The target is a DNA repair protein from Allopontixanthobacter, or possibly one domain of it. The site combines a partly aromatic helical face with neighbouring strands and loops bearing acidic side chains.

Target sequence: MPLADPRFLTFVRSHFENAREERLHVTYLDSAGHYLADETLATGLTHCAATRARTLFAKAMAADAKGFILAHNHPSGICRPSEDDIRSTDRVRHLAAALDIPLIDHLIVTTAHIYSMQSGRLL

Starting nanobody (VHH): QVQLQESGGGLVQAGGSLTLSCAVSGLTGSSNIVGWFRQAPGKEREFVAAIHIFFDQTYYTDSVKGRFTISRDNAKNTVFLQMNSLKPEDTAVYYCAAPRQANVKLAPRPEMYNYWGQGTQVTVSS

Backbone model:
């Protein structure tokens, strides 16, 4: 249960400190929800997660991941998903389900807040 | 960019204790695993211990379990290696290191580490 671990949100925020452009980050987890690996998948581009799906799942398989959490920042400070965020996340969720490596959540990070796309709420 | 600097090495009698420090900077956008390795004369670098600085997940080689403790400060800019019950076999140059990308299964492998400190000598006299 990585979202129940208060250290996880601190860890996620650390990847976006001083970021002036959007970054897409992934954390890979084992079956118990413990950390395995993490990576920045994209930097400096307006990217949906789906355009990086091949790399995302190749790295998930290399890490023997049993699930993963996506995060990206909005430098604008708007802590809500865009329409492209929603579509991209939905496509990745379907691919993840087909590969039996579920997307646990997609987090949107701003200086002030973190928004969970899975729950539809600020954390 | 990642920079690592060890300190705290020295000469100690067998059975004694010593604490090594690794000052870490530049980890933003890179791995959050810091490892300690050591190299005795004529030997290859060997893994000692590693820590994920956010989750406090720790890993040790068998020969140091129960004697060595890896930890970090709350600011996450210093990693410590507390070495107790030191033996002459622990004599080596100790290095801290960080990989560019973190994978806990590969933390013991020195070839996975991209950034290395200069090393600090630990000498354990009999």
């Amino acid at each position: 249960m990585p979202l129940a671990d208060p250290r996880f949100l601190t860890f996620v925020r650390s990847h976006f400190e001083n970021a002036r452009e959007e970054r897409l980050h992934v954390t890979y987890l084992d079956s118990a929800g413990h950390y395995l690996a993490d990576e920045t998948l994209a930097t400096g581009l307006t990217h949906c997660a789906a355009t990086r799906a091949r790399t995302l799942f190749a790295k998930a398989m290399a890490a023997d991941a049993k699930g993963f959490i996506l995060a990206h920042n909005h430098p604008s400070g708007i802590c809500r998903p865009s329409e492209d965020d929603i579509r991209s996340t939905d496509r990745v969720r379907h691919l993840a389900a087909a590969l039996d490596i579920p997307l646990i959540d997609h987090l949107i990070v701003t200086t002030a807040h973190i928004y969970s796309m899975q729950s539809g709420r600020l954390l | 960019q990642v920079q690592l600097q060890e300190s705290g090495g020295g000469l100690v009698q067998a059975g004694g204790s010593l604490t090594l420090s690794c000052a870490v900077s530049g980890l933003t956008g890179s791995s959050n695993i810091v490892g300690w390795f050591r190299q005795a004369p004529g030997k290859e670098r060997e893994f000692v211990a590693a820590i994920h600085i956010f989750f406090d997940q720790t890993y040790y080689t068998d020969s140091v379990k129960g004697r060595f403790t890896i930890s970090r400060d709350n600011a996450k800019n210093t990693v410590f290696l507390q070495m107790n019950s030191l033996k002459p076999e622990d004599t080596a140059v100790y290095y801290c290191a960080a990989p560019r990308q973190a994978n806990v299964k590969l933390a013991p492998r020195p070839e996975m580490y991209n950034y290395w400190g200069q090393g600090t000598q630990v000498t354990v006299s009999s």

Numbering runs sequentially along each chain, without antibody conventions. Every structure and binding effect here is computed rather than measured. Each design makes swaps in the binder's incumbent, the best sequence so far.

## Design 1: positions 30, 102 and 105

The combination p.Ser30Leu, p.Ala102Asn and p.Lys105Leu is predicted to reduce affinity sharply against the starting binder. Ser30 (CDR1) and Ala102 (CDR3) only graze the target, whereas Lys105 (CDR3) forms a salt bridge with target Asp64. Leucine cannot keep that bridge, but the variant has no reliable pose and blame cannot be assigned.

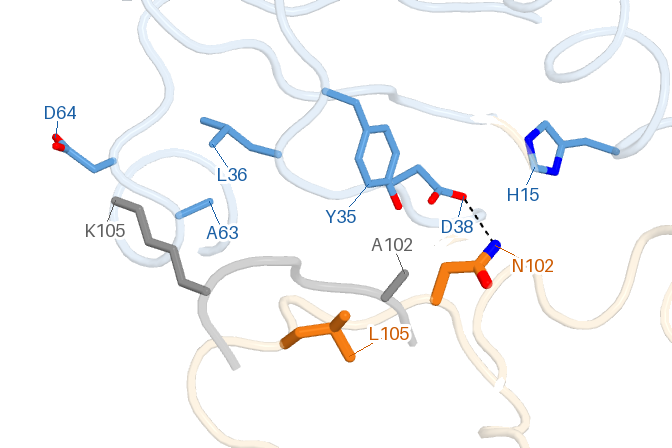
Swaps p.Ala102Asn and p.Lys105Leu near target Tyr35 and Asp64, with old side chains gray, new ones orange and target residues blue. The close-ups each come from a single predicted structure, whose polar contacts are dashed; the discussion ignores those that don't recur across predictions.

## Design 2: position 55

With p.Phe55Tyr, the complex is expected to form less readily. Phe55, in CDR2, lies against target Arg7, Phe8, Phe11 and Tyr35, with a backbone hydrogen bond to Arg7. An added hydroxyl may suit this largely nonpolar patch poorly, though the modelled pose is too uncertain to tell.

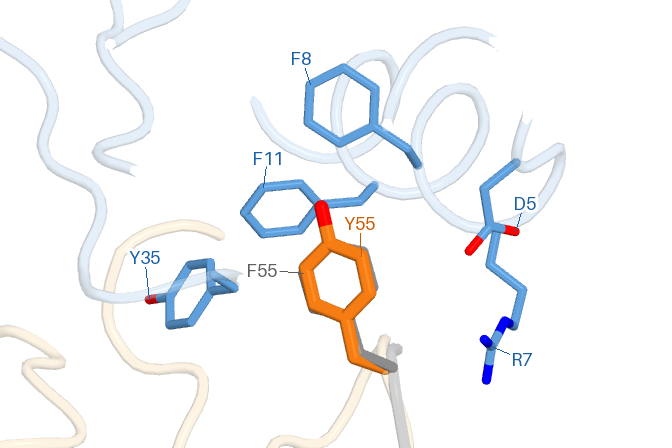
Swap p.Phe55Tyr with target Arg7, Phe8, Phe11 and Tyr35.

## Design 3: position 55

For p.Phe55Leu, the predicted binding verdict is strongly favorable. Leucine retains target Arg7, Phe8 and Tyr35 but gives up Phe11 and the hydrogen bond. Lost contacts hardly explain a gain; perhaps the smaller side chain fits more comfortably among the target's rings. This becomes the incumbent.

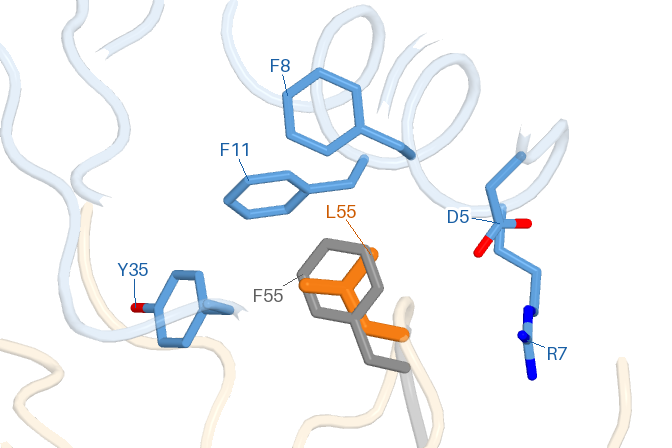
Swap p.Phe55Leu amid target Arg7, Phe8, Phe11 and Tyr35.

## Design 4: positions 54, 55 and 102

Together, p.Phe54Leu, p.Leu55Ile and p.Ala102Ser are predicted to lower affinity. In CDR2, Phe54 covers target Thr10, Phe11 and Ser14, while leucine reaches only Phe11. Ile55 keeps target Tyr35 but trades Arg7 and Phe8 for Phe11. Ser102 replaces nonpolar contact with backbone hydrogen bonds to target Tyr35 and Asp38, which apparently cannot offset the thinner helix coverage.

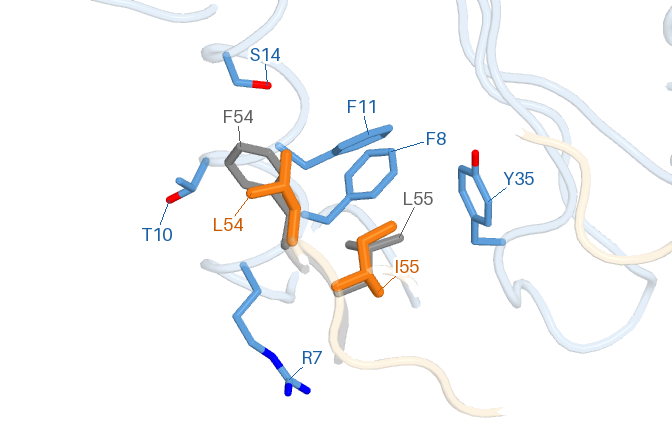
Swaps p.Leu55Ile and p.Phe54Leu beside target Arg7, Phe8, Thr10 and Phe11.

## Design 5: position 32

With p.Asn32Val, the complex should form about as readily, by prediction. Asn32, in CDR1, brushes target Phe11 and His15; valine settles against Phe11. The nonpolar pairing is reasonable but earns no clear advantage, so the incumbent stays.

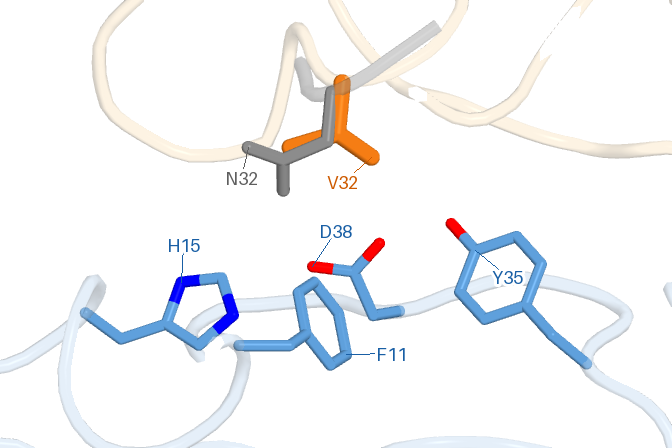
Swap p.Asn32Val near target Phe11 and His15.

## Design 6: position 101

For p.Gln101Lys, the computed verdict is neutral. Gln101, in CDR3, skims target Glu39 and Lys59. Lysine lies along Glu39 and forms a salt bridge with it, but also approaches the positive Lys59, so attraction and repulsion may cancel. The swap is not kept.

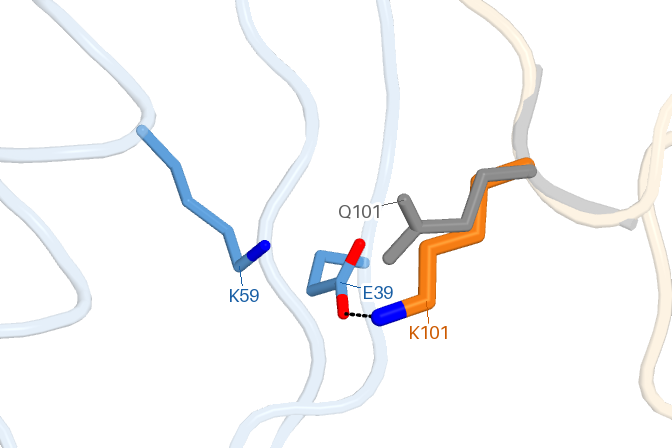
Swap p.Gln101Lys with target Glu39 and Lys59.

## Design 7: position 54

The swap p.Phe54Pro is predicted to roughly preserve affinity. Proline keeps only target Phe11, losing Thr10 and Ser14. CDR1 may compensate: binder Ser30 now meets target Ser14 and hydrogen-bonds to His15, while binder Ser31 reaches target Phe11. The incumbent stands.

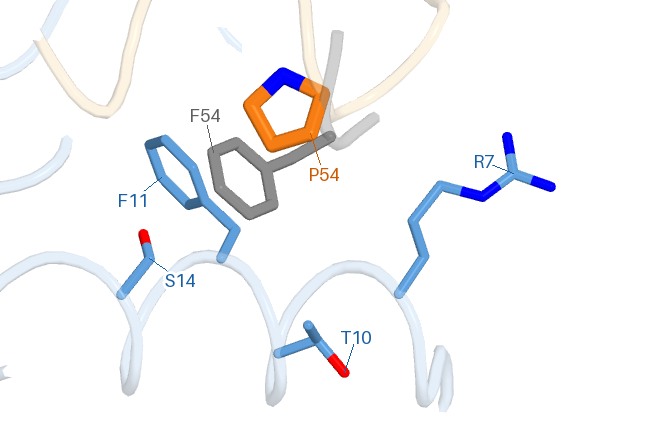
Swap p.Phe54Pro opposite target Thr10, Phe11 and Ser14.

## Design 8: positions 29, 32 and 54

Given p.Gly29Lys, p.Asn32Arg and p.Phe54Gly, the complex is expected to form less readily. Lys29 gains contact with target Ser14, Arg32 engages target Phe11 and hydrogen-bonds to Ser14, and binder Gln57 reaches target His34. However, Gly54 abandons the ring's helix contacts, and binder Leu55 loses target Arg7. Those CDR2 losses plausibly outweigh the additions.

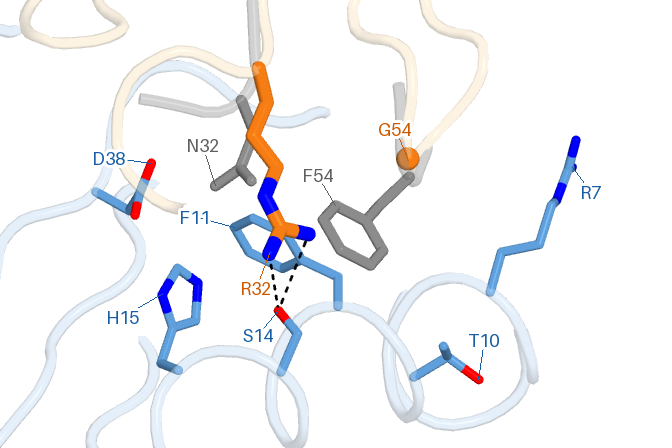
Swaps p.Phe54Gly and p.Asn32Arg near target Thr10, Phe11 and Ser14.

## Design 9: positions 29, 32 and 56

For p.Gly29Ser, p.Asn32Met and p.Asp56Asn, the predicted verdict is strongly unfavorable. Ser29 gains a hydrogen bond to target His15, while Met32 finds no lasting partner. In CDR2, neutral Asn56 forfeits the aspartate's salt bridge with target Arg7, and binder Leu55 loses that arginine too. Releasing Arg7 is the likeliest cause, though it is not tested alone.

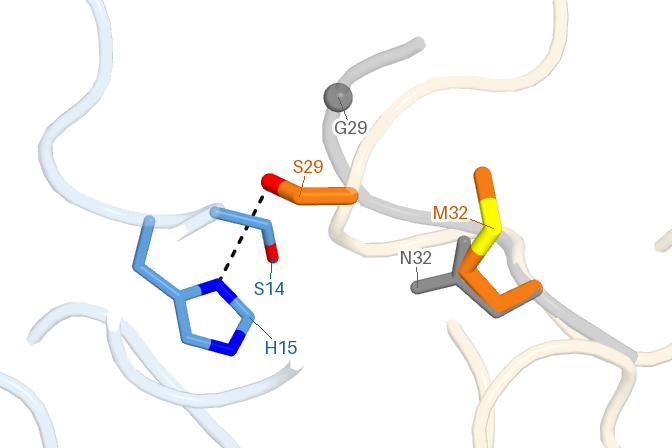
Swaps p.Gly29Ser and p.Asn32Met near target Ser14 and His15, with the old binder overlaid on the new pose.

## Design 10: position 55

Relative to the incumbent, p.Leu55Met is predicted to weaken binding. Methionine keeps target Arg7 and Phe8 and restores the backbone hydrogen bond to Arg7, but loses Tyr35. Phenylalanine also makes that bond and trails leucine, suggesting that side-chain shape matters more here.

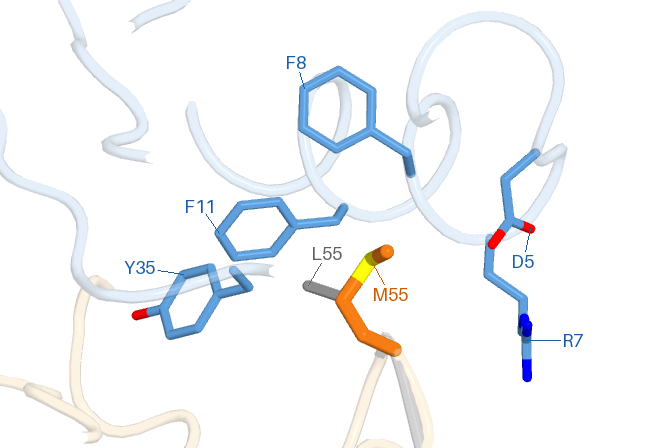
Swap p.Leu55Met with target Arg7, Phe8 and Tyr35.

## Design 11: positions 31, 101 and 111

With p.Ser31Ile, p.Gln101Lys and p.Glu111Arg, the complex is expected to form more readily. Lys101 again bridges to target Glu39 near Lys59, and binder Asn32 gains a hydrogen bond to target Asp38. Positions 31 (CDR1) and 111 (CDR3) make no persistent contact before or after. Since Lys101 alone is neutral, they may help indirectly, through loop shape or overall charge. All three swaps carry forward.

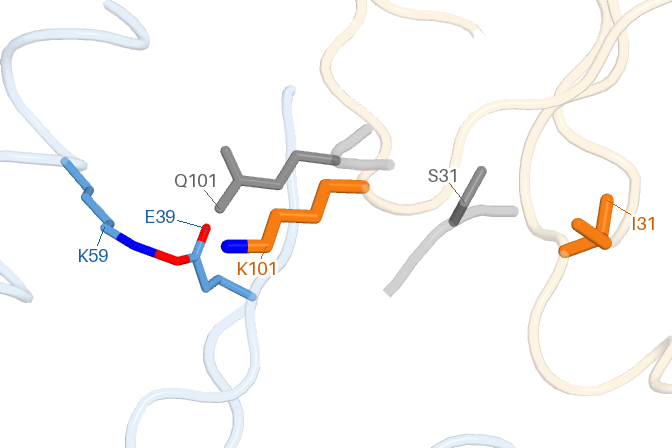
Swaps p.Gln101Lys and p.Ser31Ile, shown with target Glu39 and Lys59.

## Design 12: position 102

For p.Ala102Arg, the computed verdict is strongly unfavorable. Alanine nestles against target Tyr35, whereas arginine merely brushes Asp38. Binder Val104 loses its backbone pairing with target Leu36, binder Asn32 loses target Asp38, and binder Lys101 moves from target Lys59 to hydrogen-bond with the Ser14 backbone. The bulky arginine seems to pry CDR3 off the strand.

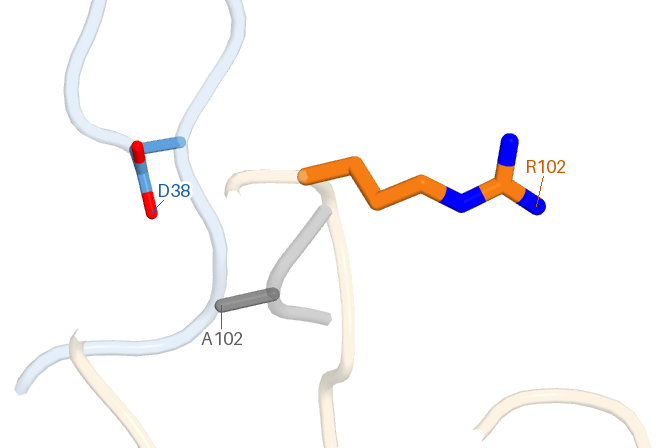
Swap p.Ala102Arg near target Asp38, with the old binder overlaid on the new pose.

## Design 13: positions 29, 33 and 54

The set p.Gly29Ser, p.Ile33Arg and p.Phe54Leu is predicted to cut affinity substantially. Position 29 goes from skimming target Ser14 to skimming Glu17, Arg33 in CDR1 loses isoleucine's faint touch on target Tyr35, and Leu54 keeps only target Phe11. The pose shifts: binder Asn32 releases target Phe11 and Asp38, and binder Leu55 trades target Arg7 for Phe11. New hydrogen bonds from binder Tyr59 and Lys101 to the target backbone apparently cannot compensate.

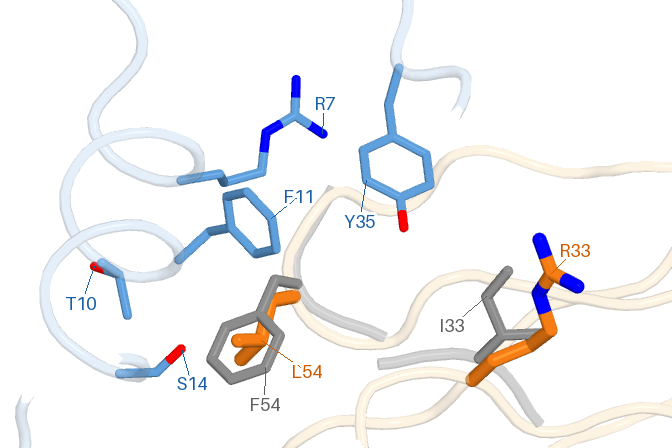
Swaps p.Phe54Leu and p.Ile33Arg with target Thr10, Phe11, Ser14 and Tyr35.

## Design 14: positions 33 and 107

With p.Ile33Leu and p.Ala107Leu, the complex is expected to form more readily. Position 33 loses its slight contact with target Tyr35, position 107 in CDR3 stays off the interface, and binder Asn103 loses target Ala37. The contacts do not explain the gain. Both swaps join the incumbent.

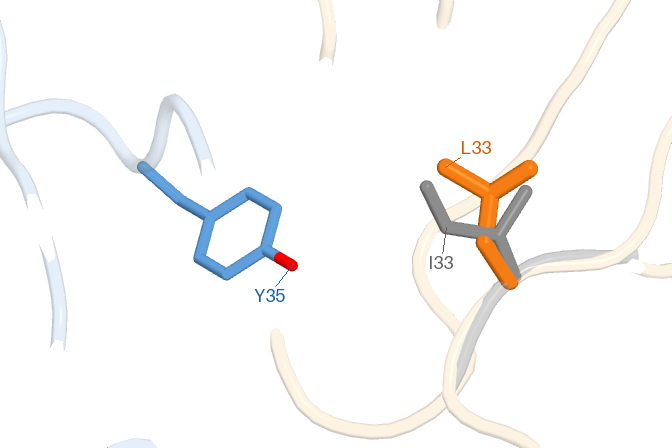
Swap p.Ile33Leu beside target Tyr35.

## Design 15: positions 32, 103 and 114

For p.Asn32Val, p.Asn103Leu and p.Asn114Asp, the predicted verdict is favorable. Val32 maintains contact with target Phe11, and position 114 in CDR3 remains uninvolved. Asn103 only skirts target Leu36 and Ala37, whereas leucine finds a nonpolar partner in Ala63. Binder Lys105 lies less closely against target Asp64 but keeps the salt bridge and adds a hydrogen bond to the target's Ala62 backbone. This CDR3 rearrangement may explain the gain, though no swap is isolated. All three are kept.

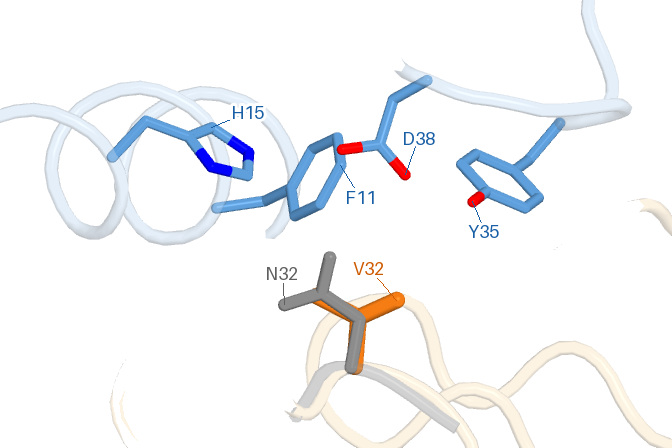
Swap p.Asn32Val with target Phe11, His15, Tyr35 and Asp38.

## What the target wants

Design 15 is the overall best, with a confidently modelled interface and far better predicted binding than the start.

Final sequence: QVQLQESGGGLVQAGGSLTLSCAVSGLTGSIVLVGWFRQAPGKEREFVAAIHIFLDQTYYTDSVKGRFTISRDNAKNTVFLQMNSLKPEDTAVYYCAAPRKALVKLLPRPRMYDYWGQGTQVTVSS

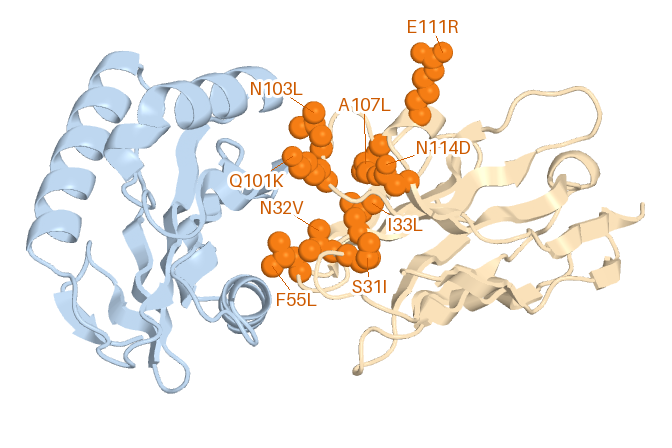
The whole final complex, target pale blue and binder pale orange, with side chains that differ from the start as orange spheres.

On the target's helical face, the predictions most clearly favor leucine at binder position 55, against target Arg7, Phe8 and Tyr35. Binder Val32, His52 and Phe54 surround target Phe11, although proline is tolerated at 54. Binder Gln57 meets target His34 and Tyr35, and an acidic side chain at 56 pairs with target Arg7.

In CDR3, they favor a small alanine at 102 against target Tyr35, Val104 paired with the target's Leu36 backbone and, more tentatively, a nonpolar Leu103 against target Ala63. Binder lysines at 101 and 105 complement target Glu39 and Asp64, though Lys101 alone offers no predicted gain.

They argue against aromatics or methionine at 55, against arginine at 102 and, on evidence from combined swaps only, against removing the charge at 56 or 105.